Interviewer: What is the target?

Designer: A ThiamineS protein from Desulfurococcus, or possibly one domain of it.

Interviewer: Here is the target sequence: MIKVKVVFIGIIAEAIGTHIEEYSIQENTRLNELLDVIAEKHPFLQEILRNIPLINTYVNGRHVDLNHVLEDNDEVIIAPPFFEGG

And the starting minibinder: SNPKLEEIRRKIKEKGVYPGLLDKLVELVSKFSKDGEEVVVEVTEKLLEMPDASSEEIEEVVREHLEEEPSEETLIIIAQHFFVIVLALNQ

Modelled complex:
Amino acid sequence: MIKVKVVFIGIIAEAIGTHIEEYSIQENTRLNELLDVIAEKHPFLQEILRNIPLINTYVNGRHVDLNHVLEDNDEVIIAPPFFEGG
Amino acid sequence: SNPKLEEIRRKIKEKGVYPGLLDKLVELVSKFSKDGEEVVVEVTEKLLEMPDASSEEIEEVVREHLEEEPSEETLIIIAQHFFVIVLALNQ
Repeated sequence: MIKVKVVFIGIIAEAIGTHIEEYSIQENTRLNELLDVIAEKHPFLQEILRNIPLINTYVNGRHVDLNHVLEDNDEVIIAPPFFEGG
Repeated sequence: SNPKLEEIRRKIKEKGVYPGLLDKLVELVSKFSKDGEEVVVEVTEKLLEMPDASSEEIEEVVREHLEEEPSEETLIIIAQHFFVIVLALNQ
């Protein structure tokens, strides 16, 4: 098991009601798999993801793609794009 | 106090949205209008009639209901809050 810290930015944090959560996940978990785990805890996040395209994800300050493999003590930032339309 | 606002709060909570998001929206709107709760209700009701509204259309509806002009950044934040509320209500 590895531990990652997930930081929610802006409207995502407001909708969830918290800015930071810690997750314990299996080794070799990819970012897209972590997003699925987060959505299980916060089901409305799935609706946000479907309706706010181009969510930005960062690991340790660097923009990454969904296939990025997470490491122990990673800080994952999940941020909305600029408002691009509804 | 405002029964329509409380109904919105209950409904978004049922959909998994943190109800404090509505409180934050009222707070933001109240900086630019005397009766922020009523503005939030009125804009929400208007946006429910506009299911295909663009971000620019949402911003314009918000601006039309405010007594004072917010900065562009603040307007975007307000519109985002309305977007999430309306999204939850349309579930």

Where do they meet?

Designer: The binder's fifth helix and the region around Y18 cover a largely hydrophobic patch that includes the target's I11, A15 and F44. All structures and outcomes here come from computation, not measurement. Residues are the binder's unless we assign them to the target.

Interviewer: The first trial is K24L/V84T. K24 grazes the target's E14, and V84 rests against its I11 and F44. Is that a predicted gain or loss for binding?

Designer: Seemingly a large loss, with no reliable placement on the target. Threonine may be too polar for that patch, though removing a charge near the target's E14 could also matter.

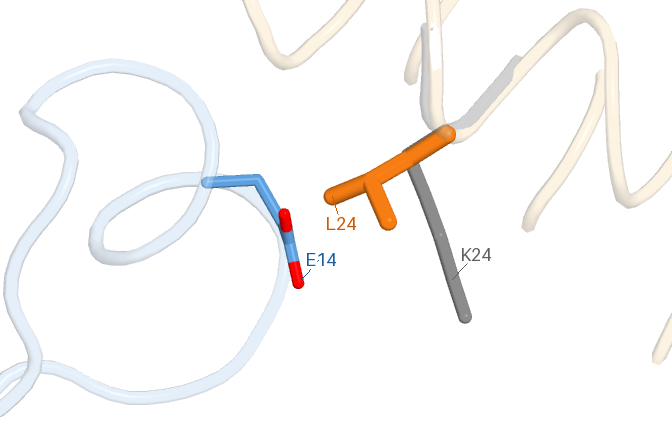
K24L, laid onto the earlier pose, near the target's E14, with the old side chain gray, the new orange and the target blue. Each close-up shows one of several predicted models, with close polar atoms joined by dashes; the description keeps to bonds found in a majority of the models.

Interviewer: Back at the start, L21 touches the target's E14 and A15, Q80 its I11, and S55 nothing consistently. True or false: L21M/S55Q/Q80P weakens predicted binding.

Designer: True, greatly, and the docking becomes uncertain. Proline is a suspect because it disrupts helices.

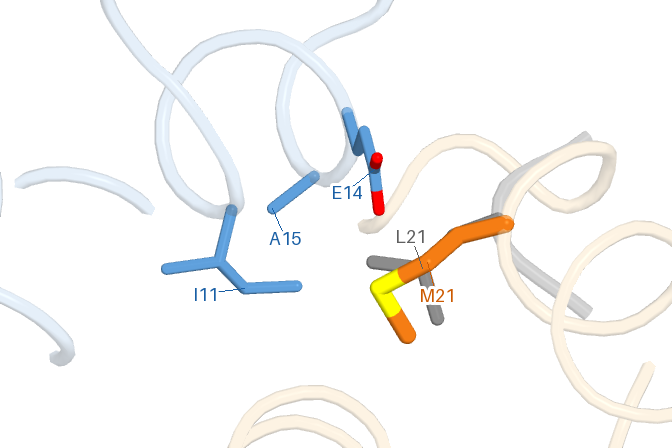
L21M beside the target's I11, E14 and A15.

Interviewer: V17 lies against the target's F44. In what direction would V17K/L21F/S55D move predicted binding?

Designer: Far downward, without a credible complex. Lysine may bring an unwelcome charge to the hydrophobic patch, and phenylalanine may crowd it.

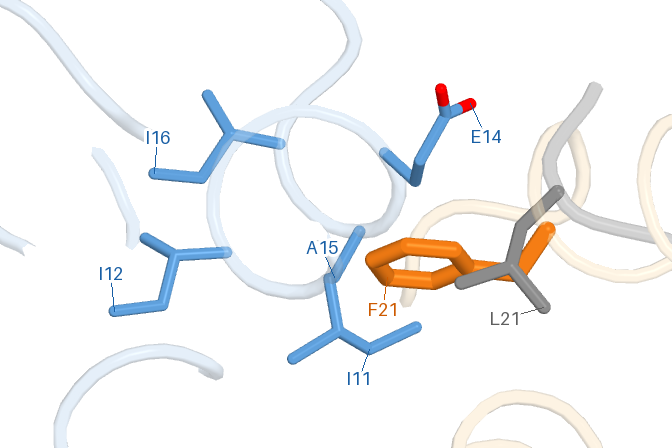
L21F, laid onto the earlier pose, near the target's I11, E14, A15 and I16.

Interviewer: V17T/Q91R again alters the neighbor of the target's F44, along with Q91, which meets its E47. Gain or loss?

Designer: A large predicted loss, with no dependable pose. Arginine could in principle pair with glutamate, but any benefit may be outweighed by making position 17 polar.

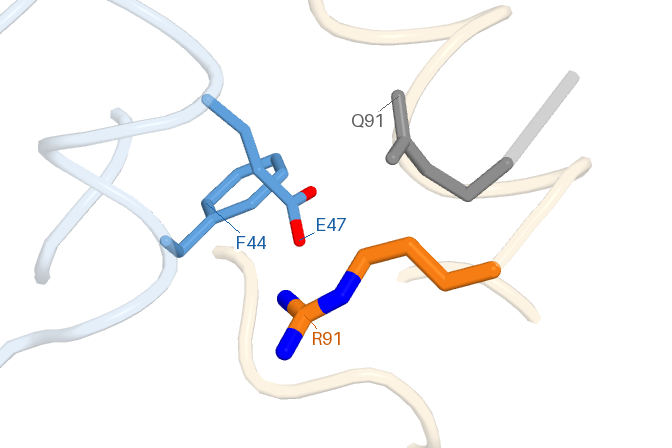
Q91R near the target's F44 and E47.

Interviewer: S55N/V84A/Q91R includes the valine against the target's I11 and F44. True or false: modelled binding weakens.

Designer: True, severely, and the placement is again unresolved. Alanine may leave a hollow. Both replacements of V84 remove nonpolar surface, though neither comes alone.

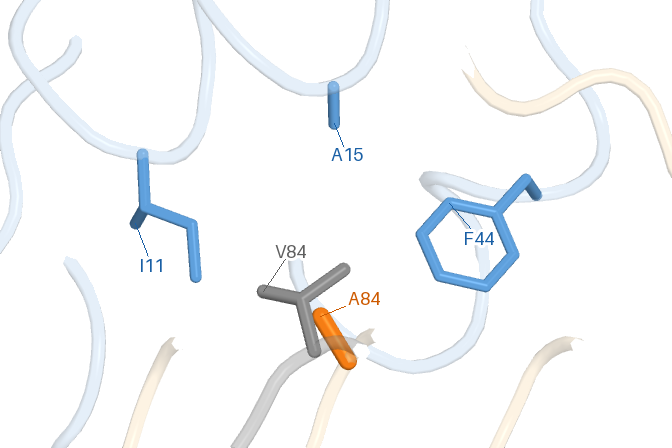
V84A near the target's I11, A15 and F44.

Interviewer: Of the residues in S55L/E73R/H81F, only H81 has a steady contact, with the target's I11. Which way does the prediction move?

Designer: Upward, and this becomes the running best. F81 meets the target's I11 and E14, R73 reaches its F82, and L55 has no regular partner. A less polar ring plausibly suits isoleucine better, but the three changes share the credit.

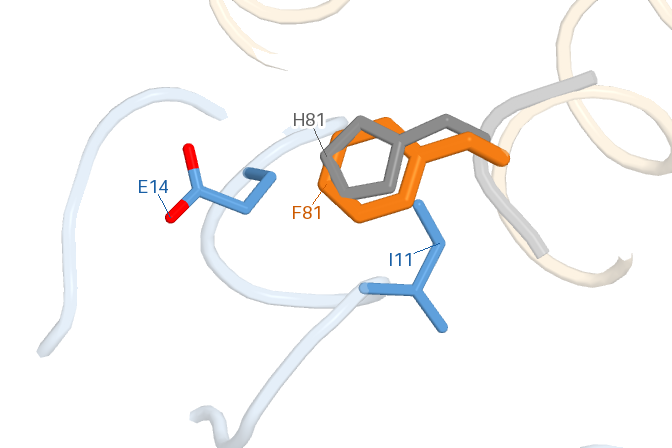
H81F beside the target's I11 and E14.

Interviewer: On that design comes V43I/I76M/F83L. The binder's F83 touches the target's N51, while the other two lack lasting contacts. Gain or loss?

Designer: A predicted gain, so all three carry forward. L83 only brushes the target's N51 and I52, I43 and M76 have no steady partners, and L87 loses the target's E47. The contacts don't explain the improvement.

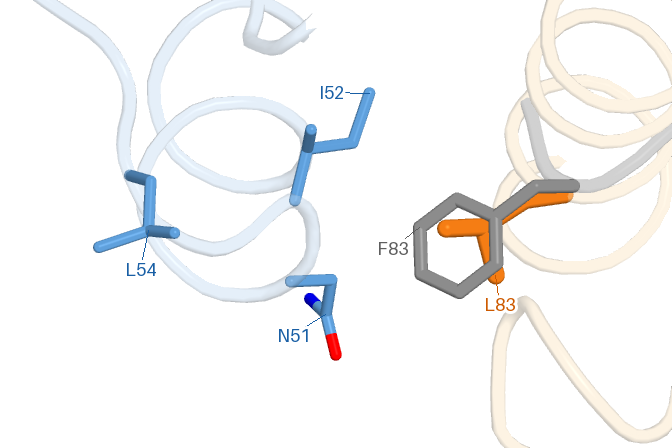
F83L near the target's N51, I52 and L54.

Interviewer: L21 adjoins the target's E14 and A15. R73 now hydrogen-bonds to the backbone of the target's F83 and touches its E84 and G86. True or false: L21F/R73K weakens predicted binding.

Designer: True, by a lot. F21 keeps the same partners and K24 gains the target's E14, but K73 merely skims its E84. Arginine's longer reach and broad hydrogen-bonding group may be hard to replace.

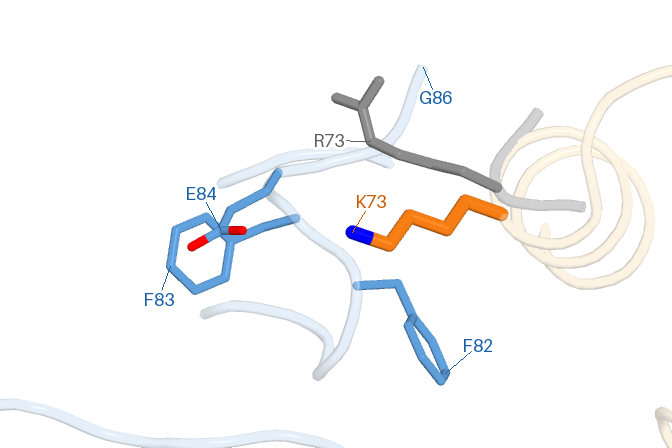
R73K near the target's F82, F83, E84 and G86.

Interviewer: L87 contacts the target's F44 and N51, and Q91 its E47. Where does L87M/Q91N send modelled binding?

Designer: Steeply downward. M87 adds the target's E47 and M76 reaches its F82, while N91 only grazes its F44 and E47. Flexible methionine may fit less snugly, or asparagine may be too short.

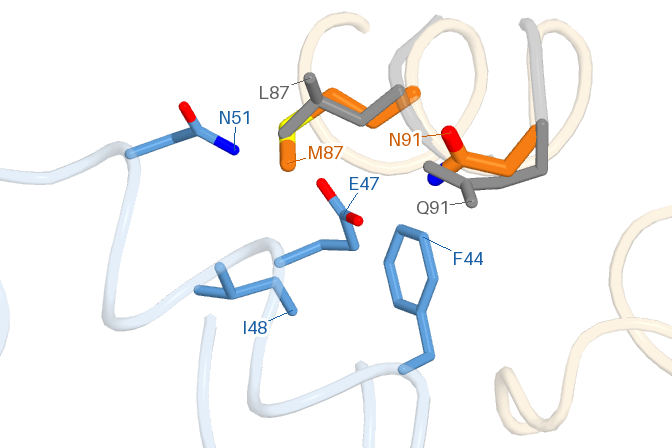
L87M and Q91N near the target's F44, E47, I48 and N51.

Interviewer: V41I/D52N changes two residues with no regular target contact. Gain or loss?

Designer: A predicted gain, giving a new running best. Neither new residue engages the target, but I77 gains the target's E84 and L83 settles against its N51. The effect may be indirect, through the binder's internal packing.

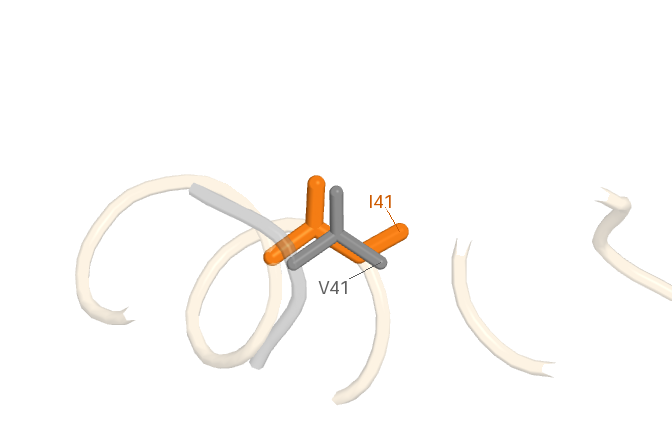
V41I, with no target residue close enough to draw.

Interviewer: L55 brushes the target's P53, R73 touches its F82 and bonds to its F83 backbone, and F81 meets its I11 and E14. True or false: L55Q/R73K/F81H weakens predicted binding.

Designer: True, sharply. K73 forms a salt bridge with the target's E84 but gives up the backbone bond. H81 keeps only the target's I11, Q55 has no partner, and V17, I77 and V84 each lose a contact. One salt bridge apparently cannot repay all that.

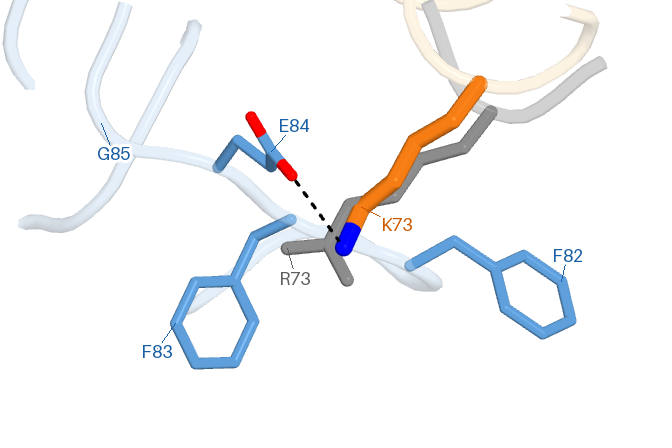
R73K near the target's F82, F83, E84 and G85.

Interviewer: G16 lightly touches the target's A15 and F44, L55 skims its P53, and Q80 lies against its I11 and I52. Which direction is predicted for G16Q/L55F/Q80H?

Designer: Far downward, with no trustworthy docking. The added bulk may not fit, or the loop may need glycine's flexibility.

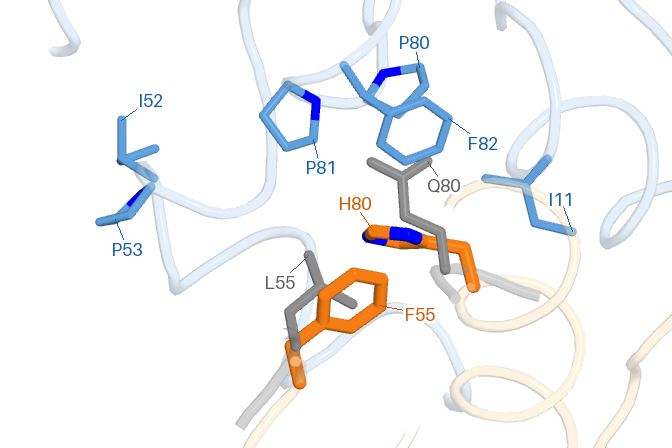
Q80H and L55F near the target's I11, I52, P53, P80, P81 and F82.

Interviewer: R73F/F81M/Q91V replaces the arginine bonded to the target's backbone, the ring against its I11 and E14, and a glutamine grazing its F44 and E47. Gain or loss?

Designer: A heavy predicted loss, leaving the arrangement uncertain. Phenylalanine's side chain cannot donate that hydrogen bond, which is one plausible cause.

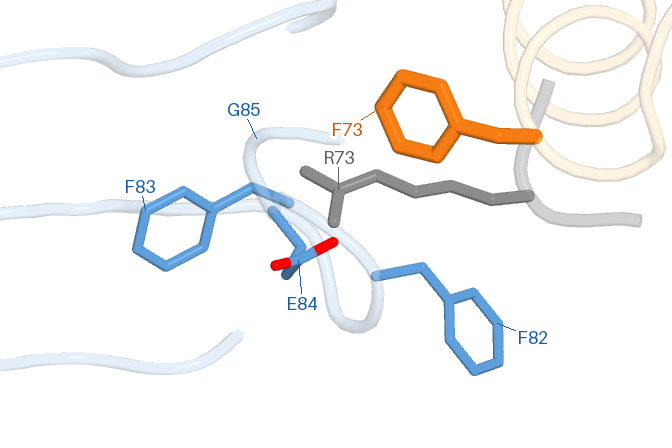
R73F near the target's F82, F83, E84 and G85.

Interviewer: L21 touches the target's E14 and A15, R73 its F82 and F83, and Q80 its I11 and I52. True or false: L21I/R73H/Q80Y weakens modelled binding.

Designer: True, considerably, despite new contacts. Y80 meets the target's I11, P80, P81 and F82 and bonds to its L54 backbone. I21 trades the target's E14 for I11, and L83 and L87 gain partners. But H73, beside the target's F82 and G86, lacks arginine's backbone bond, and I77 and F81 lose contacts. Tyrosine may wedge the binder into a poorer position.

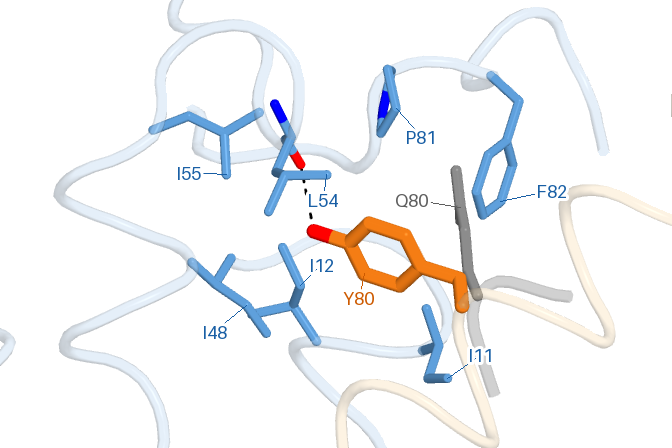
Q80Y among the target's I11, I48, L54, P81 and F82.

Interviewer: V17 contacts the target's A15 and F44, M76 its F82, and I77 its F82, F83 and E84. Where does V17G/M76E/I77L move the prediction?

Designer: A long way down. G17 keeps only faint contact, E76 and L77 disengage, and R73 loses its backbone bond. I12, K15 and L21 gain the target's F44, suggesting that the binder shifts and releases the target's tail.

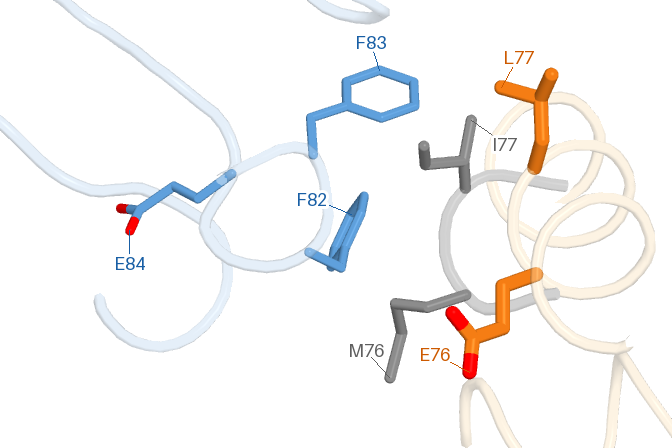
I77L and M76E near the target's F82, F83 and E84.

Interviewer: V17I/L75A changes that same valine by the target's A15 and F44, plus a leucine without a steady partner. Gain or loss?

Designer: A predicted gain, and both changes join the running best. I17 keeps those neighbors and K15 gains the target's F44, though I77 loses its contact with the target's E84. A75 remains uninvolved. Isoleucine's extra carbon may fill the space better.

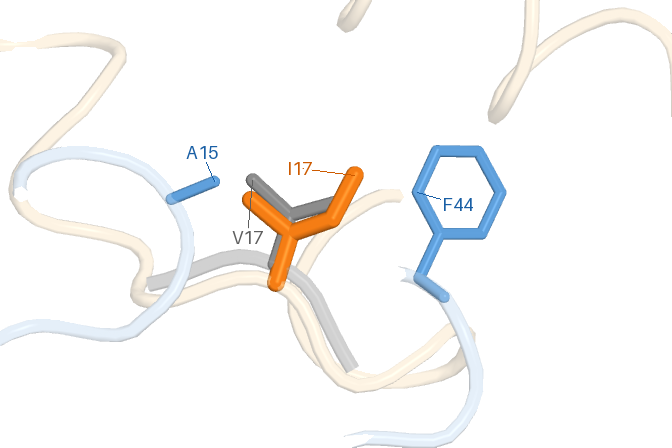
V17I beside the target's A15 and F44.

Interviewer: I17 touches the target's A15 and F44, and E68 nothing consistently. True or false: I17V/E68G weakens predicted binding.

Designer: True, plainly. V17 keeps both partners and G68 finds none. I77 regains the target's E84, while K15 loses the target's F44. That suggests isoleucine helps, though glycine could also loosen its own loop.

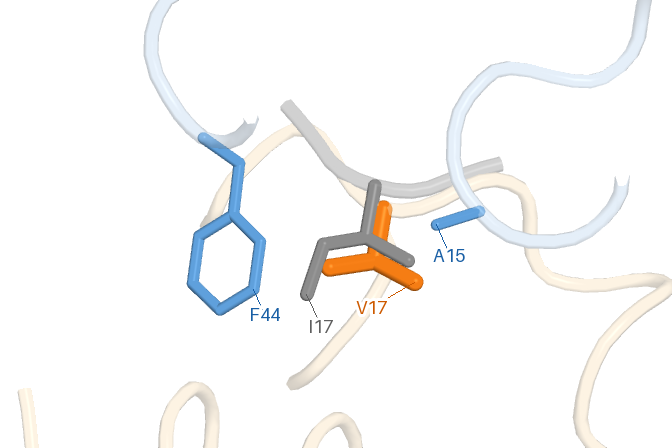
I17V beside the target's A15 and F44.

Interviewer: I17W/F81T alters the residues against the target's A15 and F44, and its I11 and E14. Which way does predicted binding go?

Designer: Far downward, with no convincing pose. Tryptophan may overfill one spot while threonine leaves the other exposed.

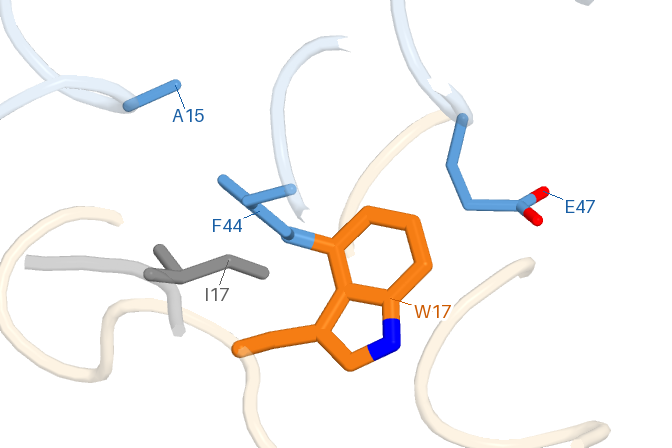
I17W near the target's A15, F44 and E47.

Interviewer: L5I/I17V pairs a residue lacking regular contact with the isoleucine by the target's A15 and F44. Gain or loss?

Designer: A clear predicted loss. I5 has no partner and V17 retains both neighbors, but K15 and L87 lose the target's F44. Two setbacks with different companion changes point toward isoleucine at 17, without isolating it.

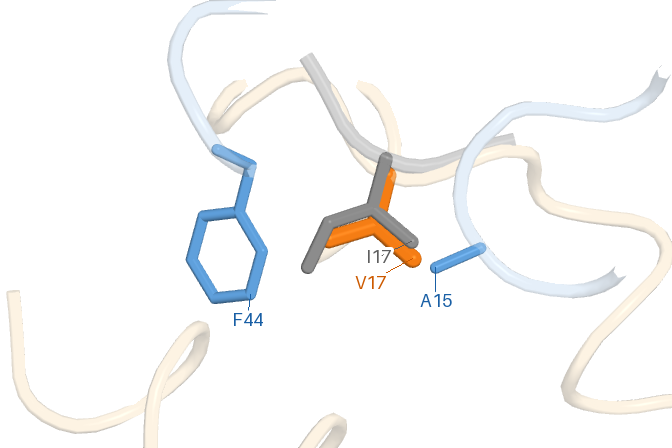
I17V next to the target's A15 and F44.

Interviewer: Which design is best overall?

Designer: The one carrying V17I/V41I/V43I/D52N/S55L/E73R/L75A/I76M/H81F/F83L. It is predicted to bind far better than the start, with a confidently modelled interface.

Its sequence is: SNPKLEEIRRKIKEKGIYPGLLDKLVELVSKFSKDGEEVVIEITEKLLEMPNASLEEIEEVVREHLEEEPSERTAMIIAQFFLVIVLALNQ

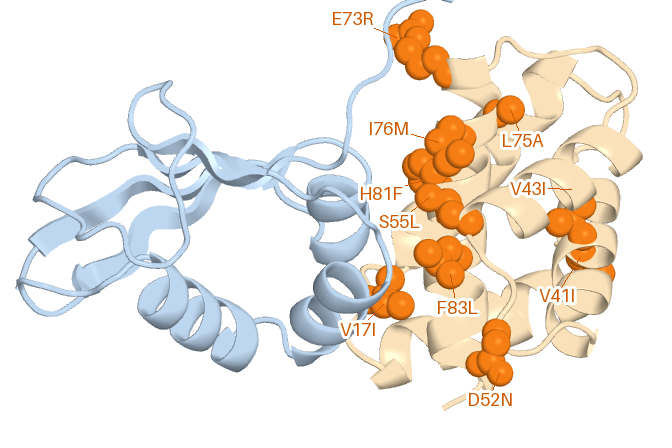
The final complex, with the target pale blue, the binder pale orange and side chains that differ from the start as orange spheres.

Interviewer: What does this target want from a binder?

Designer: The predictions favor closely fitted hydrophobic side chains over the target's I11, A15 and F44: isoleucine at 17, leucine at 21 and 87, phenylalanine at 81 and valine at 84, with A88 alongside. Y18 supplies a backbone hydrogen bond to the target's A15, Q80 touches its I11, and L83 meets its N51. At the target's tail, they favor arginine at 73 bonding to the backbone of the target's F83, with M76 against that same residue.

They disfavor polar, tiny or oversized residues at 17, polar or smaller ones at 84, proline or rings at 80, and replacing R73, even with lysine. Since the changes come in groups, these preferences are inferences, and extra contacts alone do not ensure better predicted binding.